# Shaping a minibinder against an ArsR family regulator

The starting design is a 75-residue, three-helix minibinder that lies across a largely helical surface of an ArsR family transcriptional regulator from Halobacteria. All structures and effects described here are computed, and none has been confirmed by experiment.

Target sequence: MDSEERVRAVTETLTEPRDASWAAEQAKVDYKTARKYLEKFVADGRLRTVENDRTTRYYPNPRRQFFAELENLAATHTKAELTDELIAMSERIEAWQETYEVADAGELRTTLDESLSVEKRRERERVVDDWEYTERVRTLVRHAIRLYDDLERFAATNSPAAVGAGGDG

Starting binder: SLSREYLEKEVYEKVAKKLEKFKEENPDFTEEEIAELAESLDELIKQHFKKRAGSPPIEALYKAVDVMFEVAAER

Predicted complex (target, then binder):
């Protein structure tokens, strides 16, 4: 990968904001090069910034990430497959609600303050993490189903072959 | 399956294959250097599946993994 692709790759995975020094270290590029590409990515809408103590930190644009995930789901699954996944995730959430007698993962998290064996606490911590992850994916899948036909149309229009067929538009 | 357990297992298996290929391509790496790289890869994967901040697409995770291997090889 060239330097620009490296800086893009290390910043697209961020789960918390990072400064240019961090990006330069991770991508093994000099600071000025990293900052140049980070500023380009902000201008292109790939990254957002937050200012803290006169330090600029960069993080992935959540709206762009959201649509990228929806496009990937629609491209790799049929609508029927996504519907089956939605049902399975909902059933899994219901099973956790029944097993732990709680309404949601946040409520389960509050039970970690109780006197529990080490084994039971570790199990509940894992369940909380899996439940929160499942809720996020279920939200993505719901939107992918709702927008499926639009996402498929968008992917076909923007493919290299479709761009050539559609002309310069 | 879109379950965390299934996807995480699939990611770890693919990254392990990439690590074995990296070892074959870089025989001068010590076992300690390989272990440090494996630990960094493990942390990256764990952060991806952590739910609190939202996760990028899995394609982005694989690109970040590839950068980590490239950077390690250029040390």
């Amino acid at each position: 990968m060239d330097s620009e692709e490296r800086v893009r790759a290390v910043t697209e995975t961020l789960t918390e904001p990072r400064d240019a020094s961090w990006a330069a270290e991770q991508a093994k590029v000099d600071y000025k090069t990293a900052r140049k590409y980070l500023e380009k990515f902000v201008a292109d809408g790939r990254l957002r910034t937050v200012e803290n103590d006169r330090t600029t930190r960069y993080y992935p644009n959540p709206r762009r990430q959201f649509f990228a995930e929806l496009e990937n789901l629609a491209a790799t699954h049929t609508k029927a497959e996504l519907t089956d996944e939605l049902i399975a995730m909902s059933e899994r959430i219901e099973a956790w609600q029944e097993t732990y007698e709680v309404a949601d993962a946040g409520e389960l998290r509050t039970t970690l303050d109780e006197s529990l064996s080490v084994e039971k606490r570790r199990e509940r911590e894992r369940v909380v993490d899996d439940w929160e992850y499942t809720e996020r994916v279920r939200t993505l899948v719901r939107h992918a189903i709702r927008l499926y036909d639009d996402l498929e149309r968008f992917a076909a229009t923007n493919s290299p072959a479709a761009v050539g067929a559609g002309g310069d538009g | 399956s879109l379950s965390r357990e299934y996807l995480e297992k699939e990611v770890y298996e693919k990254v392990a294959k990439k690590l074995e290929k990296f070892k074959e391509e870089n025989p001068d790496f010590t076992e300690e250097e390989i272990a440090e790289l494996a630990e960094s890869l493990d942390e990256l994967i764990k952060q991806h599946f952590k739910k609190r901040a939202g996760s990028p697409p899995i394609e982005a995770l694989y690109k970040a993994v590839d950068v980590m291997f490239e950077v390690a090889a250029e040390r």

Near the binder's N-terminus, Leu2 rests against target Leu73, Glu85 and Val137. Binder Arg4, in helix 1, forms a salt bridge with target Asp130, and both it and Phe49 of helix 2 lean on target Tyr133. Binder helix 3 runs from target Glu69 past Thr13 to Arg6, which pairs with binder Glu70 and Glu74.

## The two ends of the binder

The first variant combines p.Arg4Leu, p.Val67Trp and p.Glu74Ser, and is predicted to bind far worse than the start. It removes the charges that pair with target Asp130 and Arg6, and puts a bulky ring where valine fits against target Met1, Arg6 and Val10. The binder can no longer be placed reliably, and no single substitution can be blamed.

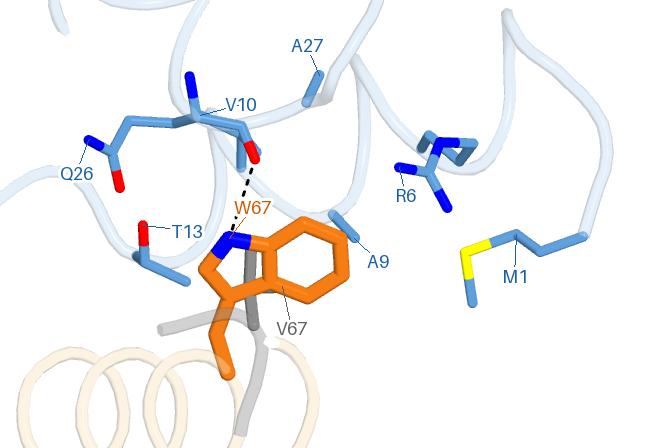
Binder p.Val67Trp near target Met1, Arg6 and Val10, with the old side chain gray, the new one orange and target residues blue. In every panel, a dashed line is a polar contact in that particular model; some don't hold up in repeat predictions, and the text doesn't count them.

In the N-terminal loop, p.Leu2Phe is predicted to bind better. Phenylalanine gives up leucine's backbone hydrogen bond to target Glu85 but keeps its packing partners, and also reaches target His77, Leu82, Met89 and Val141. The larger ring probably fills this mostly hydrophobic patch more completely. This variant becomes the running best.

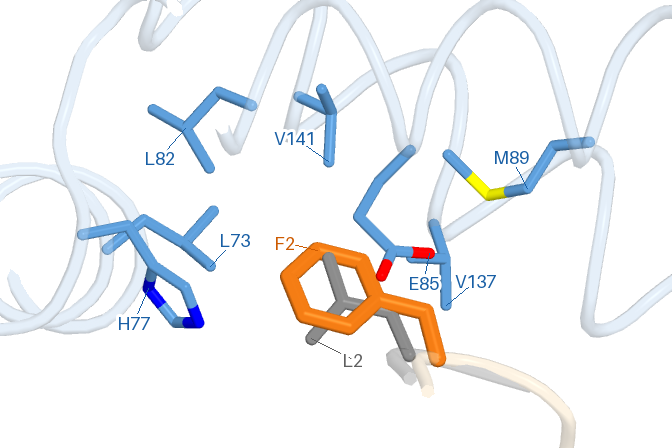
Binder p.Leu2Phe among target Leu73, His77, Leu82, Glu85, Met89, Val137 and Val141.

## Contacts from the N-terminal loop and helices 1 and 2

The predicted effect of p.Leu7Asp, in helix 1, is strongly negative. Leucine only grazes target Tyr133, and the aspartate variant has no dependable placement. So light a contact explains little, though aspartate's poor helix propensity may matter.

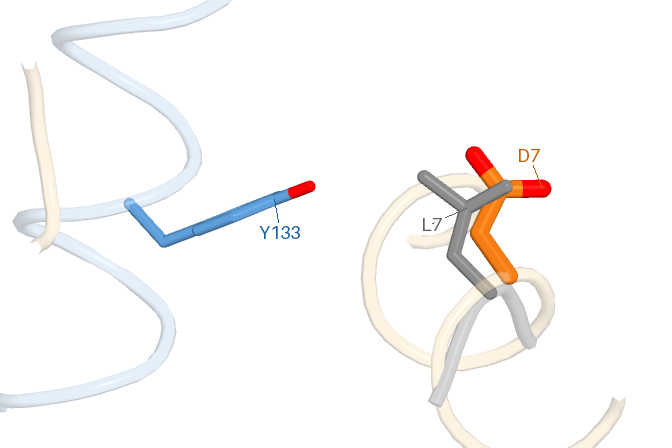
Binder p.Leu7Asp beside target Tyr133, with the variant overlaid on the earlier pose.

In helix 2, p.Gln47Lys is predicted to be highly damaging. Glutamine brushes target Thr15, whereas lysine brings a positive charge close to target Arg18. Repulsion with no compensating salt bridge is a plausible cause.

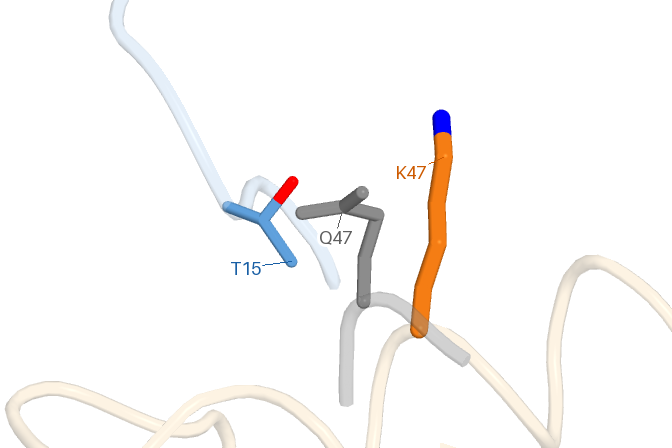
Binder p.Gln47Lys beside target Thr15.

With p.Arg4His, the design is predicted to bind much more weakly. Arginine lies against target Tyr133 and pairs with Asp130, while the histidine variant finds no convincing position. A shorter, mostly neutral side chain may serve this acidic and aromatic site poorly.

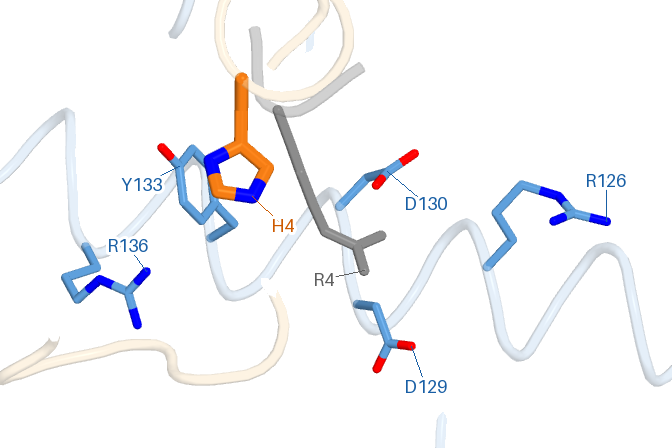
Binder p.Arg4His near target Asp129, Asp130 and Tyr133, overlaid on the earlier pose.

Together, p.Phe2Lys, p.Phe49Leu and p.Glu70Lys have a large negative predicted effect. They put a charge at the hydrophobic patch, remove the ring beside target Tyr133 and reverse the charge facing target Arg6. Any of these could hurt, and the resulting complex is too uncertain to interpret.

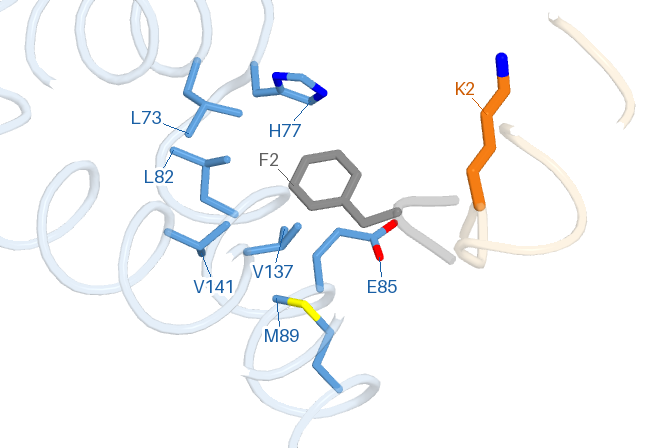
Binder p.Phe2Lys near target Leu73, Glu85 and Val137, overlaid on the earlier pose.

## Helix 3 and the loop before it

In helix 3, p.Asp66Asn is predicted to be tolerated, with essentially no change. Both side chains merely skim target Met1, so the charge here appears unimportant. Elsewhere, binder Arg4 gains a salt bridge to target Asp129 without evident benefit. The substitution is not carried forward.

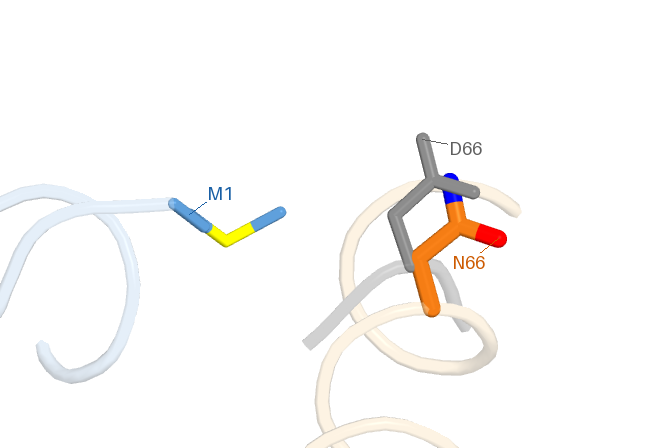
Binder p.Asp66Asn beside target Met1.

The predicted effect of p.Ala53Leu, in the loop, is neutral. Alanine hardly reaches target Arg136, while leucine settles against target Phe66 and Leu140. Meanwhile binder Arg4 loses its packing and salt bridge with target Asp130, so gain and loss may cancel. The running best still carries only p.Leu2Phe.

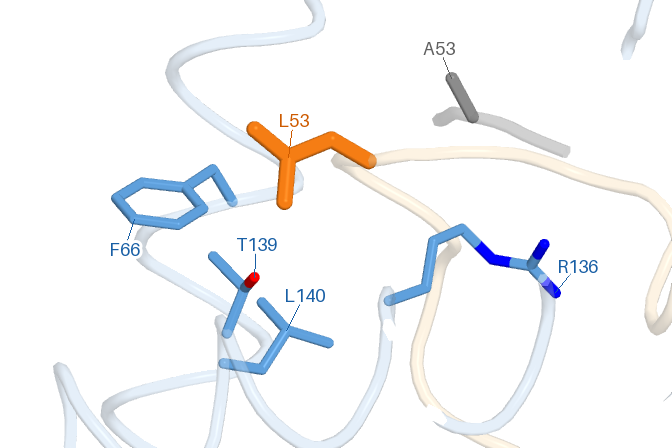
Binder p.Ala53Leu among target Phe66, Arg136, Thr139 and Leu140.

A variant with p.Ser55Arg, p.Ala60Asn and p.Ala64Lys is predicted to bind far worse. Beforehand, binder Ala64 sits on target Thr13, binder Ala60 lightly meets target Glu12 and Thr13, and binder Ser55 just reaches target Gln65 and Glu69. Afterwards no reliable arrangement emerges. Larger side chains may hold this face of helix 3 off the target.

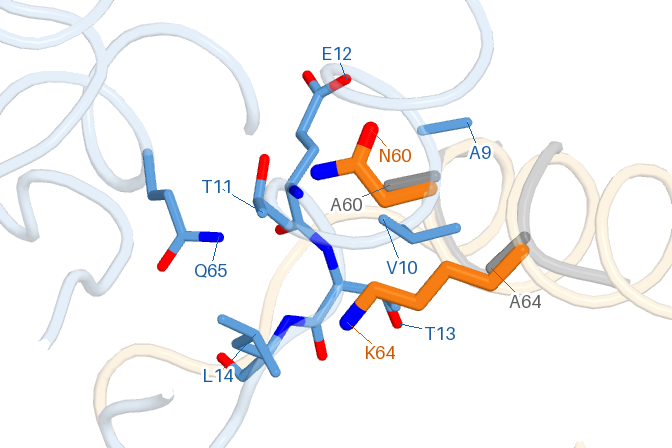
Binder p.Ala64Lys and p.Ala60Asn near target Glu12 and Thr13, overlaid on the earlier pose.

Combining p.Phe2Asn, p.Lys51Ala and p.Ala64Asp is predicted to be severely damaging. The hydrophobic patch loses the binder's ring, the lysine lying on target Thr15 is truncated, and a charge replaces the alanine against target Thr13. Lost nonpolar contact is a possible cause, but the new contacts cannot be trusted.

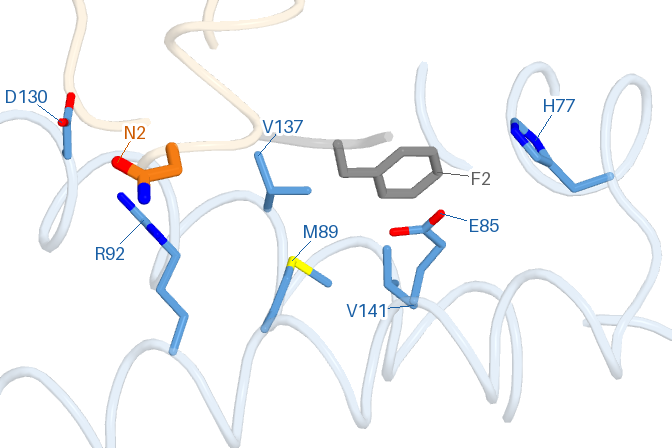
Binder p.Phe2Asn near target His77, Glu85, Met89 and Val137, overlaid on the earlier pose.

## Around target Tyr133 and Glu69

For p.Arg4Trp with p.Glu59Pro and p.Glu70Phe, the predicted effect is strongly negative. Tryptophan still lies against target Asp130 and Tyr133, and phenylalanine against target Met1 and Arg6, but neither can form its predecessor's salt bridge. Binder Glu74 also loses its bridge to target Arg6. Proline drops a faint contact with target Asn72 and may distort helix 3. Aromatic packing may be a poor trade for charge pairing, though no substitution is isolated here.

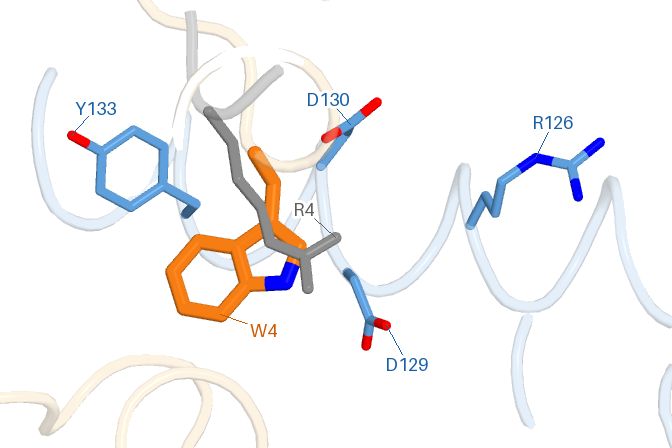
Binder p.Arg4Trp among target Arg126, Asp129, Asp130 and Tyr133.

The N-terminal loop variant p.Ser3Glu is predicted to bind much more weakly. Serine makes only glancing contact with target Tyr133, and with glutamate the binder's position becomes uncertain. The contacts do not explain a loss this large.

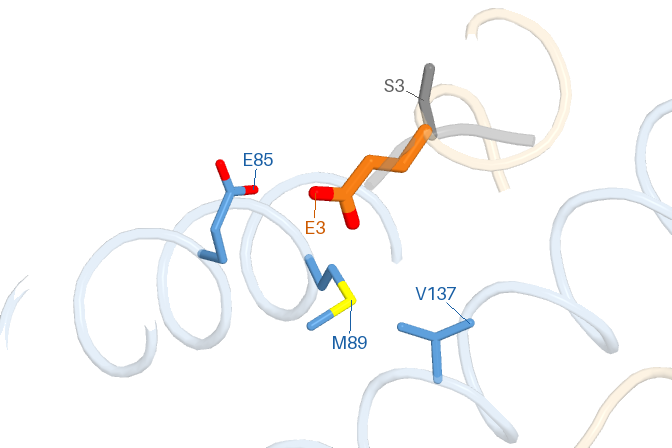
Binder p.Ser3Glu near target Glu85, Met89 and Val137, overlaid on the earlier pose.

Introducing p.Glu5Tyr, p.Pro56Thr and p.Lys63Trp is predicted to be very damaging. In the running best, the glutamate sits near the like charge of target Asp130, the proline rests on target Thr13, and the lysine grazes target Met1 and Ala9. Any relief from repulsion seems outweighed, but without a credible complex the cause stays open.

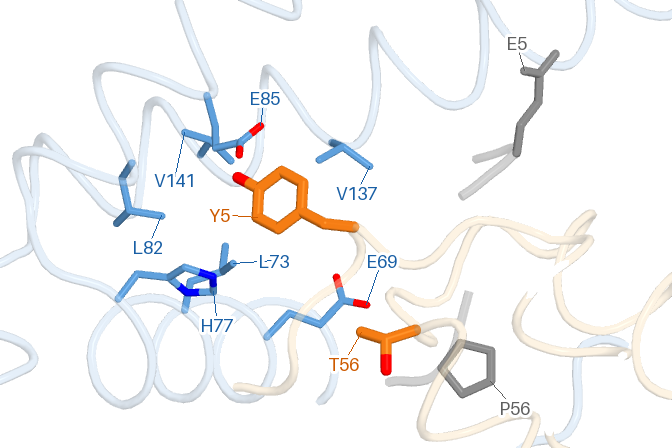
Binder p.Glu5Tyr and p.Pro56Thr with target Glu69, Leu73 and Glu85, overlaid on the earlier pose.

With p.Gln47Lys, p.Pro56Ala and p.Glu59Lys, the design is predicted to bind more tightly. Binder Lys47 again lies near target Arg18, but now also forms a salt bridge with target Glu16. Binder Ala56 trades proline's contact with target Thr13 for packing against target Asn72 and a backbone hydrogen bond to Glu69. Binder Lys59, like the glutamate before it, only brushes target Asn72.

Elsewhere, binder Lys50 pairs with target Asp129 while approaching the like charge of Arg109, and binder Ala53 meets target Tyr133. Since p.Gln47Lys alone is predicted to be highly damaging, its companions may shift the binder into a position that accommodates it. All three substitutions enter the running best.

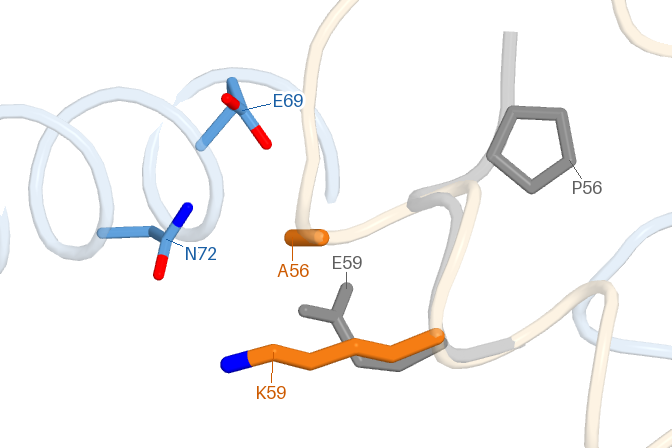
Binder p.Pro56Ala and p.Glu59Lys near target Glu69 and Asn72, with the old binder overlaid on the new pose.

On this new background, p.Leu7Asp is again predicted to bind far worse. Leucine now rests against target Tyr133, and aspartate keeps that contact and adds a hydrogen bond. However, binder Ala53 leaves target Tyr133, binder Lys50 loses a backbone hydrogen bond to target Arg136, and binder Arg52 nears target Arg109. Both results suggest that leucine supports the binder's shape in a way aspartate cannot.

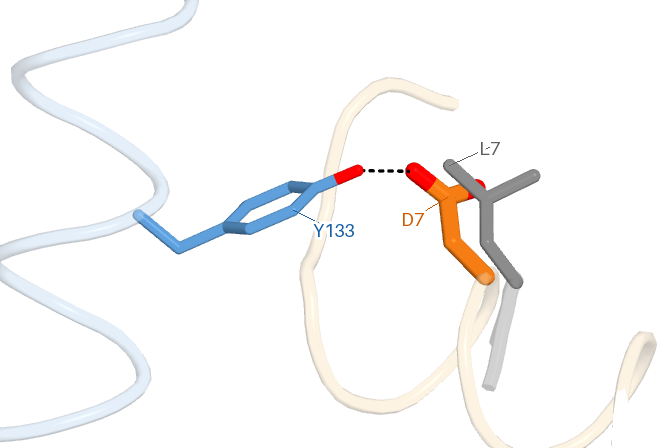
Binder p.Leu7Asp beside target Tyr133.

Near the start of helix 3, p.Pro57Ala is predicted to be advantageous. Proline scarcely meets target Glu69, whereas alanine makes a backbone hydrogen bond to it. Proline has no amide hydrogen, so replacing it probably lets the target's carboxylate cap the helix more fully. Binder Phe2 loses contact with target Met89, and binder Ala53 with target Arg136 and Val137, yet the substitution is kept.

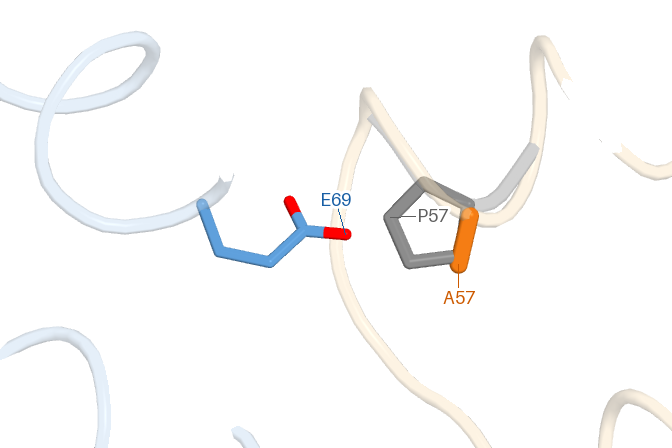
Binder p.Pro57Ala beside target Glu69.

## The whole interface

The best design overall carries p.Leu2Phe, p.Gln47Lys, p.Pro56Ala, p.Pro57Ala and p.Glu59Lys. It is predicted to bind far better than the start, with a confidently modelled interface.

Final binder: SFSREYLEKEVYEKVAKKLEKFKEENPDFTEEEIAELAESLDELIKKHFKKRAGSAAIKALYKAVDVMFEVAAER

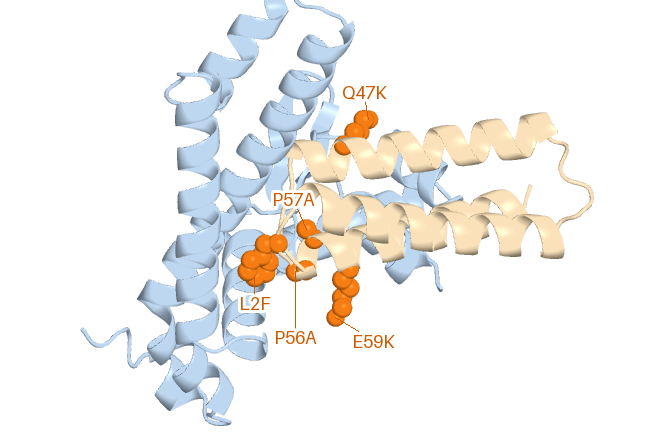
The final complex, with the target pale blue, the binder pale orange and side chains that differ from the start as orange spheres.

The predictions favor phenylalanine at binder position 2, against target Leu73, Val137 and Val141. Around target Tyr133 they favor keeping binder Arg4, Leu7 and Phe49, with the arginine paired to target Asp130. At binder positions 56 and 57 they favor alanine over proline, leaving the backbone free to bond with target Glu69, although only position 57 is tested alone.

On the weaker evidence of combined substitutions, they favor small residues at binder positions 55, 60 and 64, compact Val67, and acidic Glu70 and Glu74 facing target Arg6. They disfavor aspartate at binder position 7, glutamate at 3, histidine at 4, probably polar side chains at 2, and a lysine at 47 that approaches target Arg18 without an acidic partner.